Edits to a minibinder against prefoldin subunit 2

The target is prefoldin subunit 2 from Oikopleura dioica.

Target sequence: MSGQPGKEEIIQHFQLLCNQQRQLQTKLAEIRMERGEHDIVAETLKNVPAERKCWRLVGGVLTERKVSEVLPALENQVTGLANVMSSLEQQMNIKAKDITNYREKHQIMIKGQAPAGANPSAKKQNAGVLVQ

Starting binder sequence: DDDDESEAERKAYVASAILQYKIALRQLEKAARRRRRNEDDDDDDDDEEEARRYARHLRRLREIFKQQHPRLDPDSELYRQLVRLERRRRRLQ

Modelled complex:
Amino acid sequence: MSGQPGKEEIIQHFQLLCNQQRQLQTKLAEIRMERGEHDIVAETLKNVPAERKCWRLVGGVLTERKVSEVLPALENQVTGLANVMSSLEQQMNIKAKDITNYREKHQIMIKGQAPAGANPSAKKQNAGVLVQ
Amino acid sequence: DDDDESEAERKAYVASAILQYKIALRQLEKAARRRRRNEDDDDDDDDEEEARRYARHLRRLREIFKQQHPRLDPDSELYRQLVRLERRRRRLQ
Repeated sequence: MSGQPGKEEIIQHFQLLCNQQRQLQTKLAEIRMERGEHDIVAETLKNVPAERKCWRLVGGVLTERKVSEVLPALENQVTGLANVMSSLEQQMNIKAKDITNYREKHQIMIKGQAPAGANPSAKKQNAGVLVQ
Repeated sequence: DDDDESEAERKAYVASAILQYKIALRQLEKAARRRRRNEDDDDDDDDEEEARRYARHLRRLREIFKQQHPRLDPDSELYRQLVRLERRRRRLQ
């Protein structure tokens, strides 16, 4: 039962945190793109008479609907995607802080980057850990 | 009427269909990734039926695009989106 992680465990955990950050970045980029796609179509539909036909996927069924039905649904979807983006942005902020704190705690050095939190007091790991 | 169909009206019709194509394609890509993980679960039959529904929708959207394709400007963003979506669809097969 170890209360102190070894050098290899420190590197693995730091890599896990970075992988989680990359996954959040990828998801956020996807949601940004989806929101932009929905928003562009919603703006396009605003310039078209309400009785004109367009397509909507409803409950897994593709249907041809009027603009008057589709536009509010798209606007609601844009709002929902914006809420998801807000949540992901918060998760990104938390993850970034977790990474910074872990890097400072173990004096992890990323190639080409200065050590975070160069605190000269009690040092448990003088050499730090190099990660690419 | 249709003789005076504006560019905005044609763009809206095609753009809404493109959006639905993207949604269906994403769902099929997700279903394909779940199958690769080899998870045996009672919910797999529901997932396979949902994937078949989206595959039918994608085929319907492709027929709509065939009808609209000759009317689209080859230099337009909508045309470029159709080409990109077709490349993504081919990778799924």

All structures and binding effects here are computed estimates, and only experiments could confirm them.

The first step is A12R + L19F + K22R + H57R. In the binder's first helix, A12 grazes target T44, L45 and V48, L19 rests against target E37, H38 and V41, and K22 forms a salt bridge with target E37. H57, in the second helix, lies against target L57, G60, V61 and L62, with hydrogen bonds to their backbone from G60 to L62. The combination is predicted to be damaging, and the starting design remains the baseline. No reliable binding arrangement emerges. Every new side chain is larger, so crowding is plausible, but no single edit can be blamed.

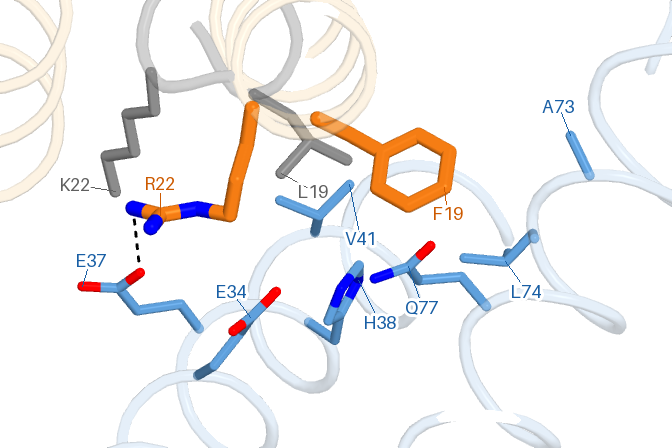
L19F and K22R near target E37, H38 and V41, with old side chains in gray, new ones in orange and target residues in blue. In every panel, a dashed line is a polar contact in that particular model; only those that persist from model to model count as bonds in the text.

Next comes A8I + E9D + S16T + I64V. Binder A8 brushes target T44 and V48, E9 lies against target V48 and P49, S16 hydrogen-bonds to the backbone of target W55, and I64 touches that same tryptophan. This set is predicted to be advantageous and becomes the baseline. I8 settles against target V48, D9 forms a salt bridge with target R52, and V64 still meets W55. T16 keeps the backbone hydrogen bond and adds contact with target L45, C54 and W55, as threonine's extra methyl group allows. Elsewhere, binder E5 and K30 gain salt bridges to target R52 and E30, respectively, while binder Q20 loses contact with target R56 and its hydrogen bond to target L57. Closer nonpolar fit and charge pairing may both contribute.

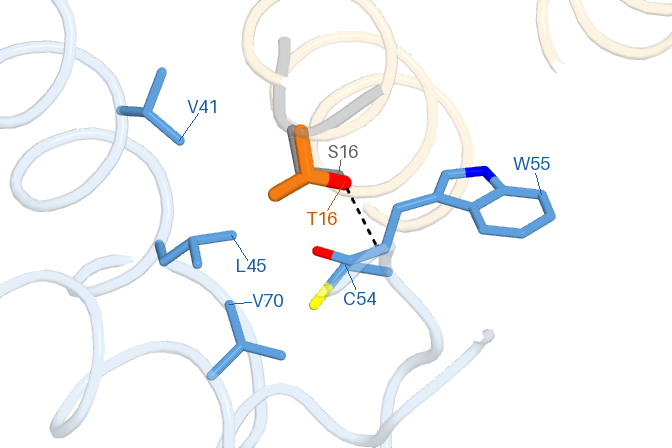
S16T beside target L45, C54 and W55.

A12Q + Y13W alters neighbors in the first helix. A12 sits against target V48, while Y13 lies along target K53, W55 and E64 and hydrogen-bonds to E64. The pair is predicted to be severely damaging, leaving the binder without a dependable placement. Glutamine needs more room than alanine, and tryptophan lacks tyrosine's hydroxyl, but this step cannot separate the two effects.

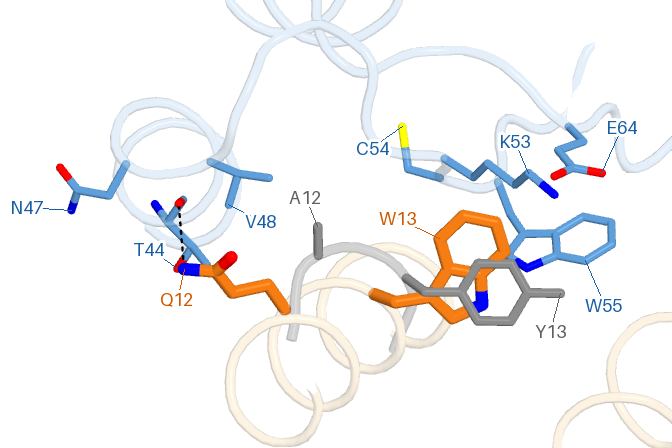
Y13W and A12Q near target V48, K53, W55 and E64.

In A17V + R60M, the binder's A17 starts against target W55, and its R60 touches target L62 and hydrogen-bonds to that residue's backbone. Together the edits are predicted to be damaging. V17 makes no lasting contact, and M60, whose side chain cannot donate a hydrogen bond, shifts to target G60 and V61. Binder K22 gains contact with target E37, but Y13 loses target K53 and E64. A weaker hold on the target's strands is a likely cause.

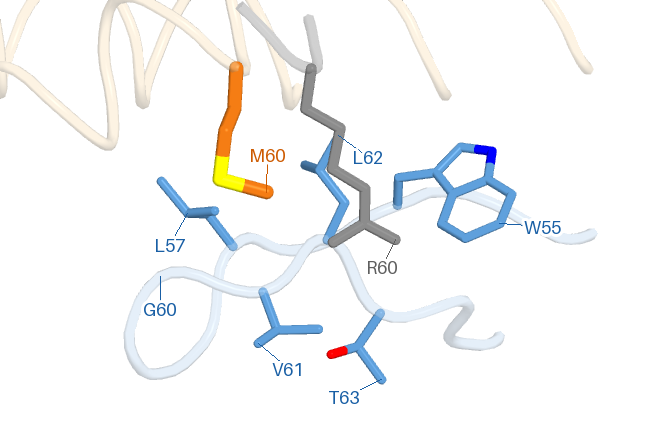
R60M near target G60, V61 and L62.

A12Q is then tried alone, replacing the alanine that faces target V48. Once more the edit is predicted to be severely damaging, and no convincing complex forms. It is therefore sufficient to account for the earlier result with Y13W, whose own effect remains unknown. The binder's helix probably lies too close to the target here to admit a long side chain, which would also fit the step containing A12R.

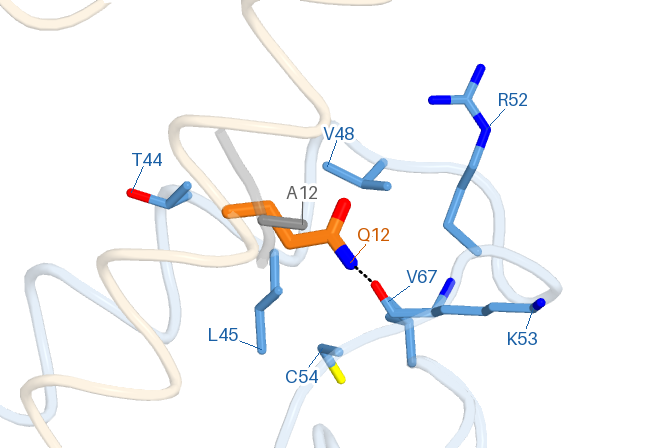
A12Q among target T44, L45 and V48.

V64L changes a residue of the binder's second helix that touches target W55. Leucine is predicted to be damaging, and valine stays. L64 still reaches W55, and the only interaction lost is the distant salt bridge from binder K30 to target E30. The local contacts do not explain the result.

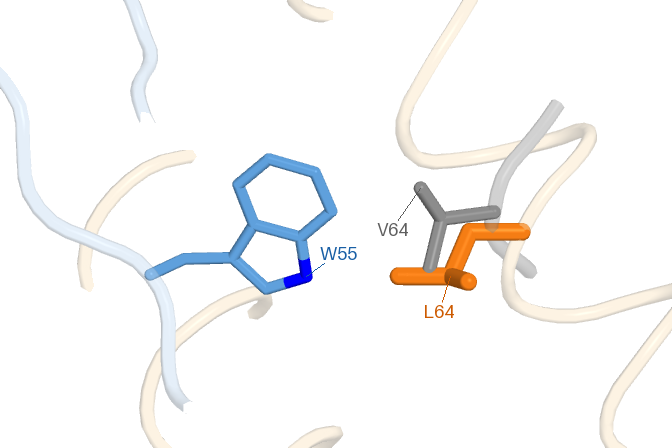
V64L next to target W55.

The following step, I8W + A17V, enlarges the binder residues that meet target V48 and W55, respectively. The prediction is that the pair is damaging. W8 spreads across target N47, V48 and P49, V17 touches W55, and binder K22 gains contact with target E37, but Y13 loses its hydrogen bond to target E64. Both steps containing A17V lose this bond, which hints that valine displaces the helix, although neither tests it alone.

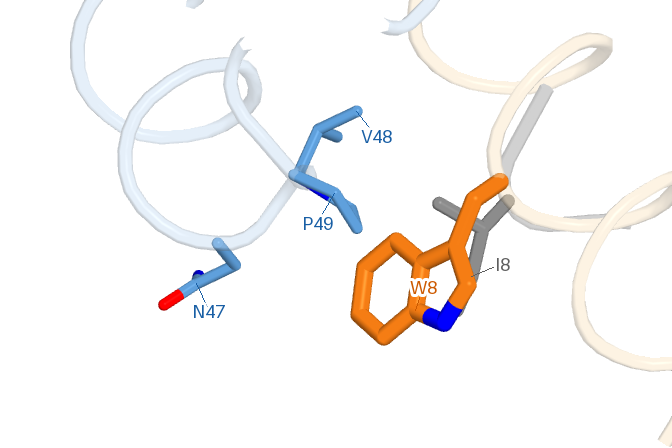
I8W beside target N47, V48 and P49.

Y13G + R53T + R60W + V64D involves both helices. Y13 contacts target K53, W55 and E64, R53 skims target G60, R60 holds the backbone of target L62, and V64 meets target W55. Predicted to be severely damaging, the set yields no trustworthy pose. There are several possible causes: glycine removes an aromatic ring and tends to destabilize helices, tryptophan replaces a flexible hydrogen-bond donor, and aspartate puts a charge at a nonpolar contact.

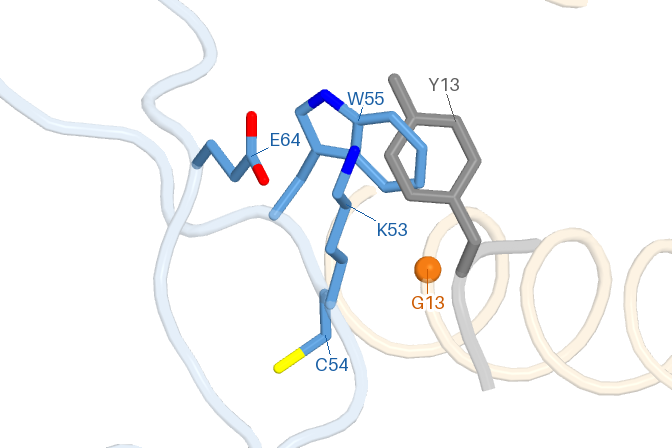
Y13G near target K53, W55 and E64.

Y13A + L19I replaces the tyrosine lying over target K53, W55 and E64 and the leucine against target E37, H38 and V41. This too is predicted to be severely damaging, with the binder's position left unresolved. Alanine cannot cover the surface that tyrosine does, and isoleucine branches closer to the backbone than leucine. Either change could spoil the fit.

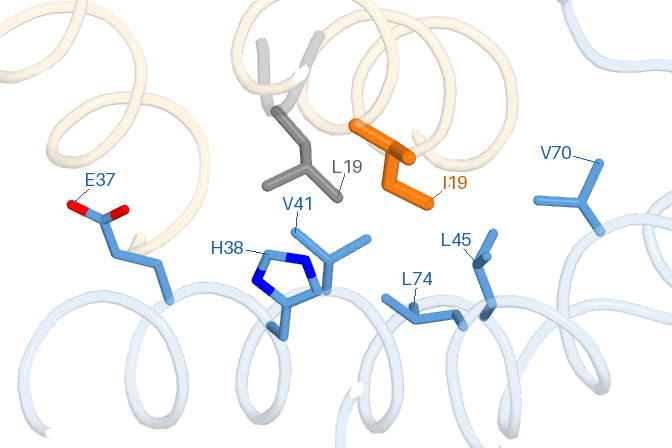
L19I facing target E37, H38 and V41.

R26L concerns a binder arginine that forms a salt bridge with E37 on the target's helix. This edit alone is predicted to be severely damaging, and no well-defined complex remains. Target E34 and E37 make this patch acidic, so the likely reason is that leucine removes a complementary charge and offers the carboxylates nothing in return.

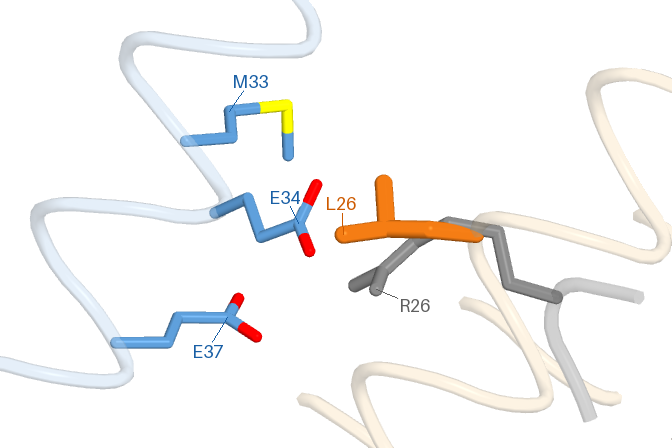
R26L near target M33, E34 and E37.

With T16L, the residue replaced contacts target L45, C54 and W55 and hydrogen-bonds to the W55 backbone. The exchange is predicted to be damaging. L16 keeps C54 and W55 and reaches target V41, V70 and L74, but gives up L45 and the hydrogen bond. Binder Y13 also loses target E64. Serine and threonine both supply a hydroxyl to the edge of the target's strand, and extra nonpolar contact apparently does not make up for it.

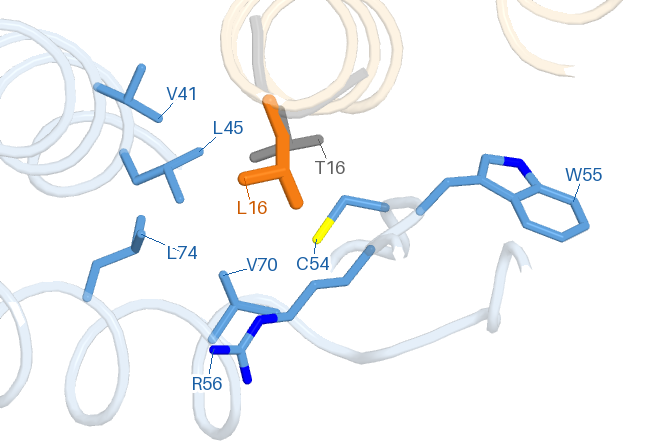
T16L among target V41, C54, W55, V70 and L74.

H57V edits the second helix, where the binder's histidine now rests against target L57 and L62. Valine is predicted to be strongly advantageous and is carried into the baseline. It touches the same leucines, while binder Q20 gains contact with target W55 and R56 and a hydrogen bond to the W55 backbone. The salt bridge from binder K30 to target E30 disappears. A compact nonpolar side chain probably suits the leucines better than a polar ring does, and may let Q20 sit closer to the strand.

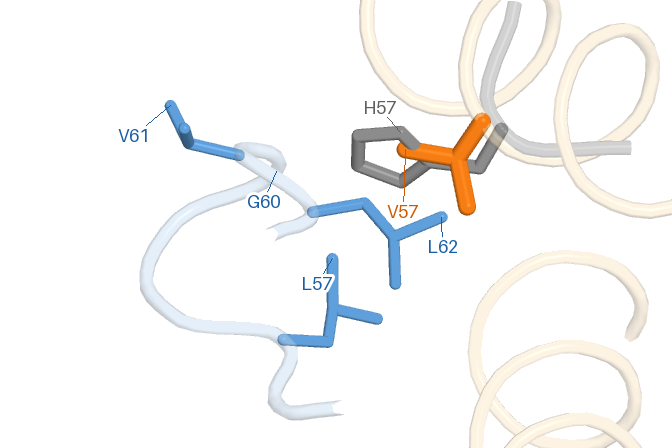
H57V against target L57 and L62.

L19F is next tested by itself, at the leucine that meets target E37, H38 and V41. The aromatic residue is predicted to be damaging. F19 retains those partners and adds target L74, so lost contacts are not the explanation. The rigid ring may fit this space less comfortably than leucine.

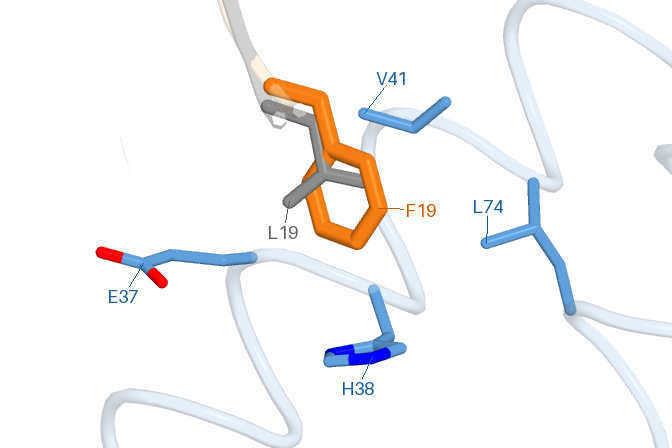
L19F with target E37, H38, V41 and L74.

In L19I + I23A + R60W + L61F, L19 again starts against target E37, H38 and V41. Binder I23 touches target L57, L61 touches target L62, and R60 contacts target W55 and L62, hydrogen-bonding to the latter's backbone. The combined change is predicted to be severely damaging, and the binder cannot be placed with confidence. Shrinking one side chain while introducing aromatic rings nearby may upset the fit around the target's leucines, though the individual effects are unknown.

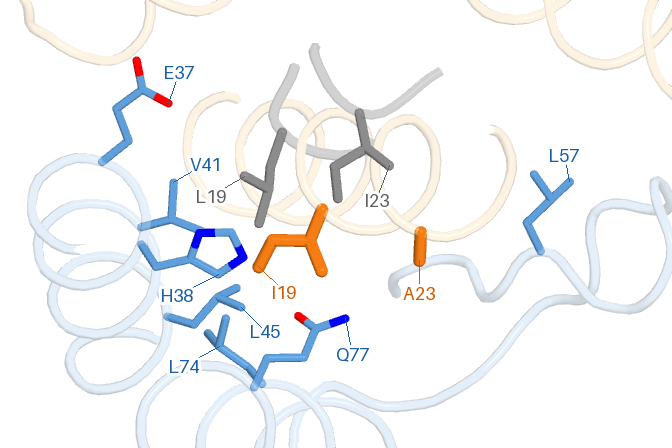
L19I and I23A near target H38, V41 and L57.

E5M + E29L replaces two binder glutamates. E5, in a loop, only grazes target R52 by now, and E29, in the first helix, has no persistent partner. The pair is predicted to be advantageous, and both edits join the baseline. M5 brushes target K53, L29 stays clear of the target, and binder A15 gains contact with target V41. These small changes explain little. Reducing the binder's negative charge or favoring its helical structure might play a part.

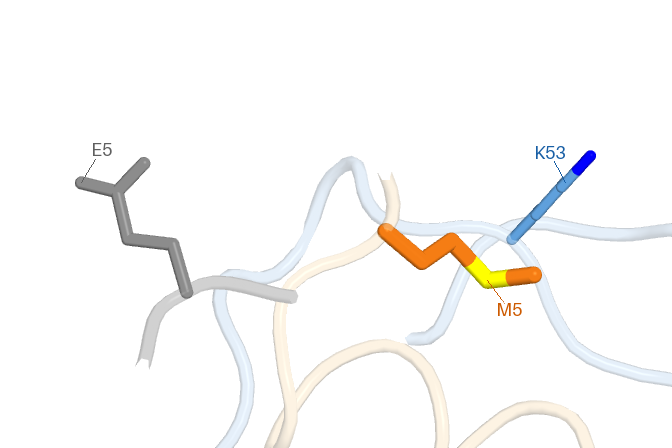
E5M near target K53, with the old binder laid onto the new pose.

Another step makes A12W + T16I + Y54H + R60I. A12 faces target V48, while binder T16, Y54 and R60 touch target W55, G60 and L62, respectively, each with a hydrogen bond to its partner's backbone. The set is predicted to be severely damaging and produces no credible binding pose. Bulk at position 12 and the loss of hydrogen-bonding groups at 16 and 60 echo earlier steps, but their shares cannot be separated.

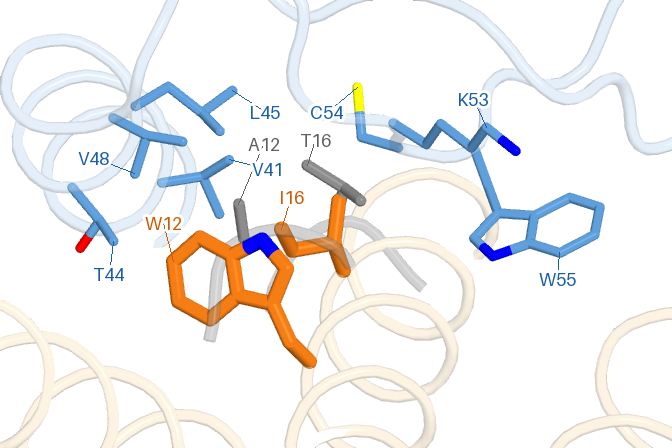
T16I and A12W near target L45, V48, C54 and W55.

I23L swaps isomers at a binder position that touches target H38 and L57. It is predicted to be tolerated, with essentially no change, and the baseline keeps isoleucine. L23 retains H38 and trades L57 for target E34, while binder R26 loses its contact with E34. The site seems to accept either shape of aliphatic side chain.

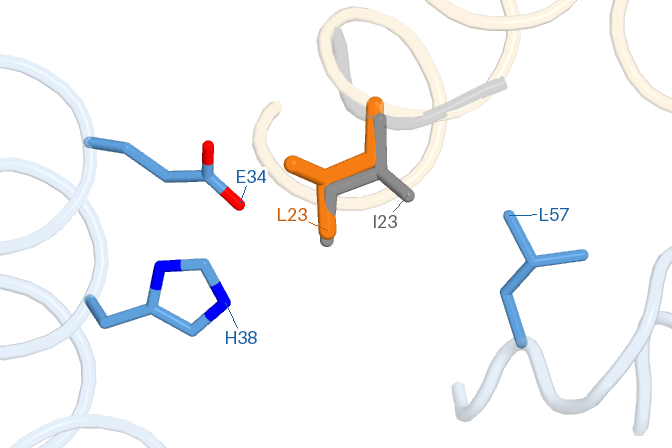
I23L among target E34, H38 and L57.

In D3S + Q20L + R26H + Y54A, the loop residue D3 has no regular contact. Q20 lies against target W55, R56, L57 and L62 and hydrogen-bonds to the backbone of W55 and L57. R26 touches target E34 and pairs with E37, and Y54 hydrogen-bonds to target G60. These edits are predicted to be severely damaging. L20 stays against W55, R56 and L57 without the hydrogen bonds, H26 merely skims target E30, and S3 and A54 make no lasting contact. Binder I23 and V57 lose target L57 and L62, respectively, although Y13 and K22 gain contact with target E64 and E37. Removing several polar anchors at once is the likely cause.

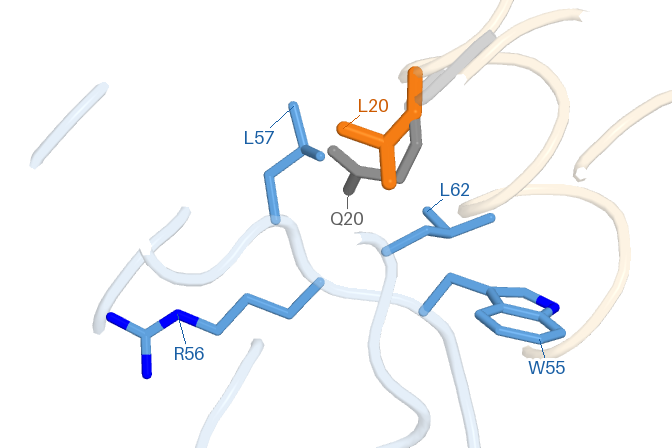
Q20L along target W55, R56, L57 and L62.

M5F + D9N + Y13K + V57I changes the methionine near target K53, the aspartate paired with target R52, the tyrosine touching target K53, W55 and E64, and the valine against target L57 and L62. The result is predicted to be severely damaging. F5 finds no stable partner, and neutral N9 touches R52 without a salt bridge. K13 forms a salt bridge with E64 but leaves W55, and I57 loses L62. Binder A15 also loses target V41, and Q20 its hydrogen bond to W55. The new charge pair apparently cannot offset these losses.

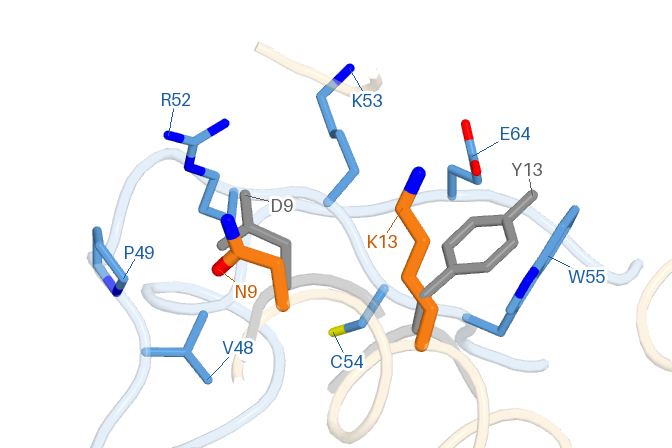
Y13K and D9N near target R52, K53, W55 and E64.

The best design overall carries E5M + A8I + E9D + S16T + E29L + H57V + I64V. It is predicted to bind far better than the starting design, with a confidently modelled interface.

Final binder sequence: DDDDMSEIDRKAYVATAILQYKIALRQLLKAARRRRRNEDDDDDDDDEEEARRYARVLRRLREVFKQQHPRLDPDSELYRQLVRLERRRRRLQ

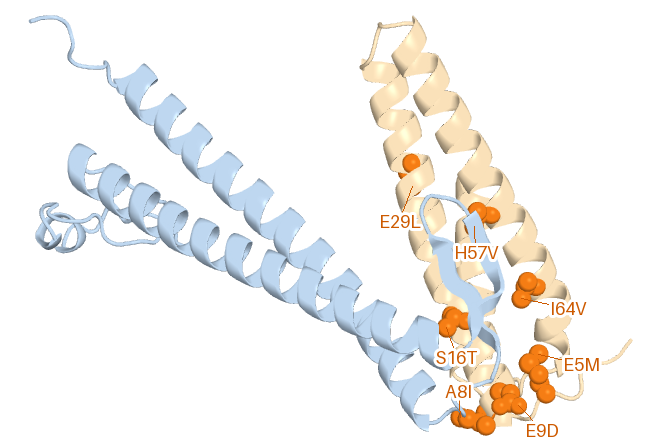
The final complex, with the target in pale blue, the binder in pale orange and side chains that differ from the start as orange spheres.

The predictions favor a binder that combines close nonpolar fit with hydrogen bonds to the target's exposed backbone. They favor threonine at binder position 16 for the backbone of target W55, and glutamine at 20 for that of W55 and L57. Binder Y54 and R60 extend this pattern to target G60 and L62, and Y13 covers target W55 while bonding to E64. Q20, Y54, R60 and Y13 are changed only in combinations, so their individual importance is less certain. The favored charges complement the target: R26 most clearly, along with K22, opposite target E37, and D9 opposite target R52.

For nonpolar contacts, the predictions favor modest size: valine at binder 57 against the target's leucines, valine at 64 and probably alanine at 17 against target W55, leucine at 19 against target V41, and isoleucine or leucine at 23. Beside target V48 they favor alanine at 12, with I8 nearby. They argue against a long side chain at 12, an aromatic ring at 19, loss of the positive charge at 26, and trading the hydroxyl at 16 for bulk, even when the larger residue touches more of the target.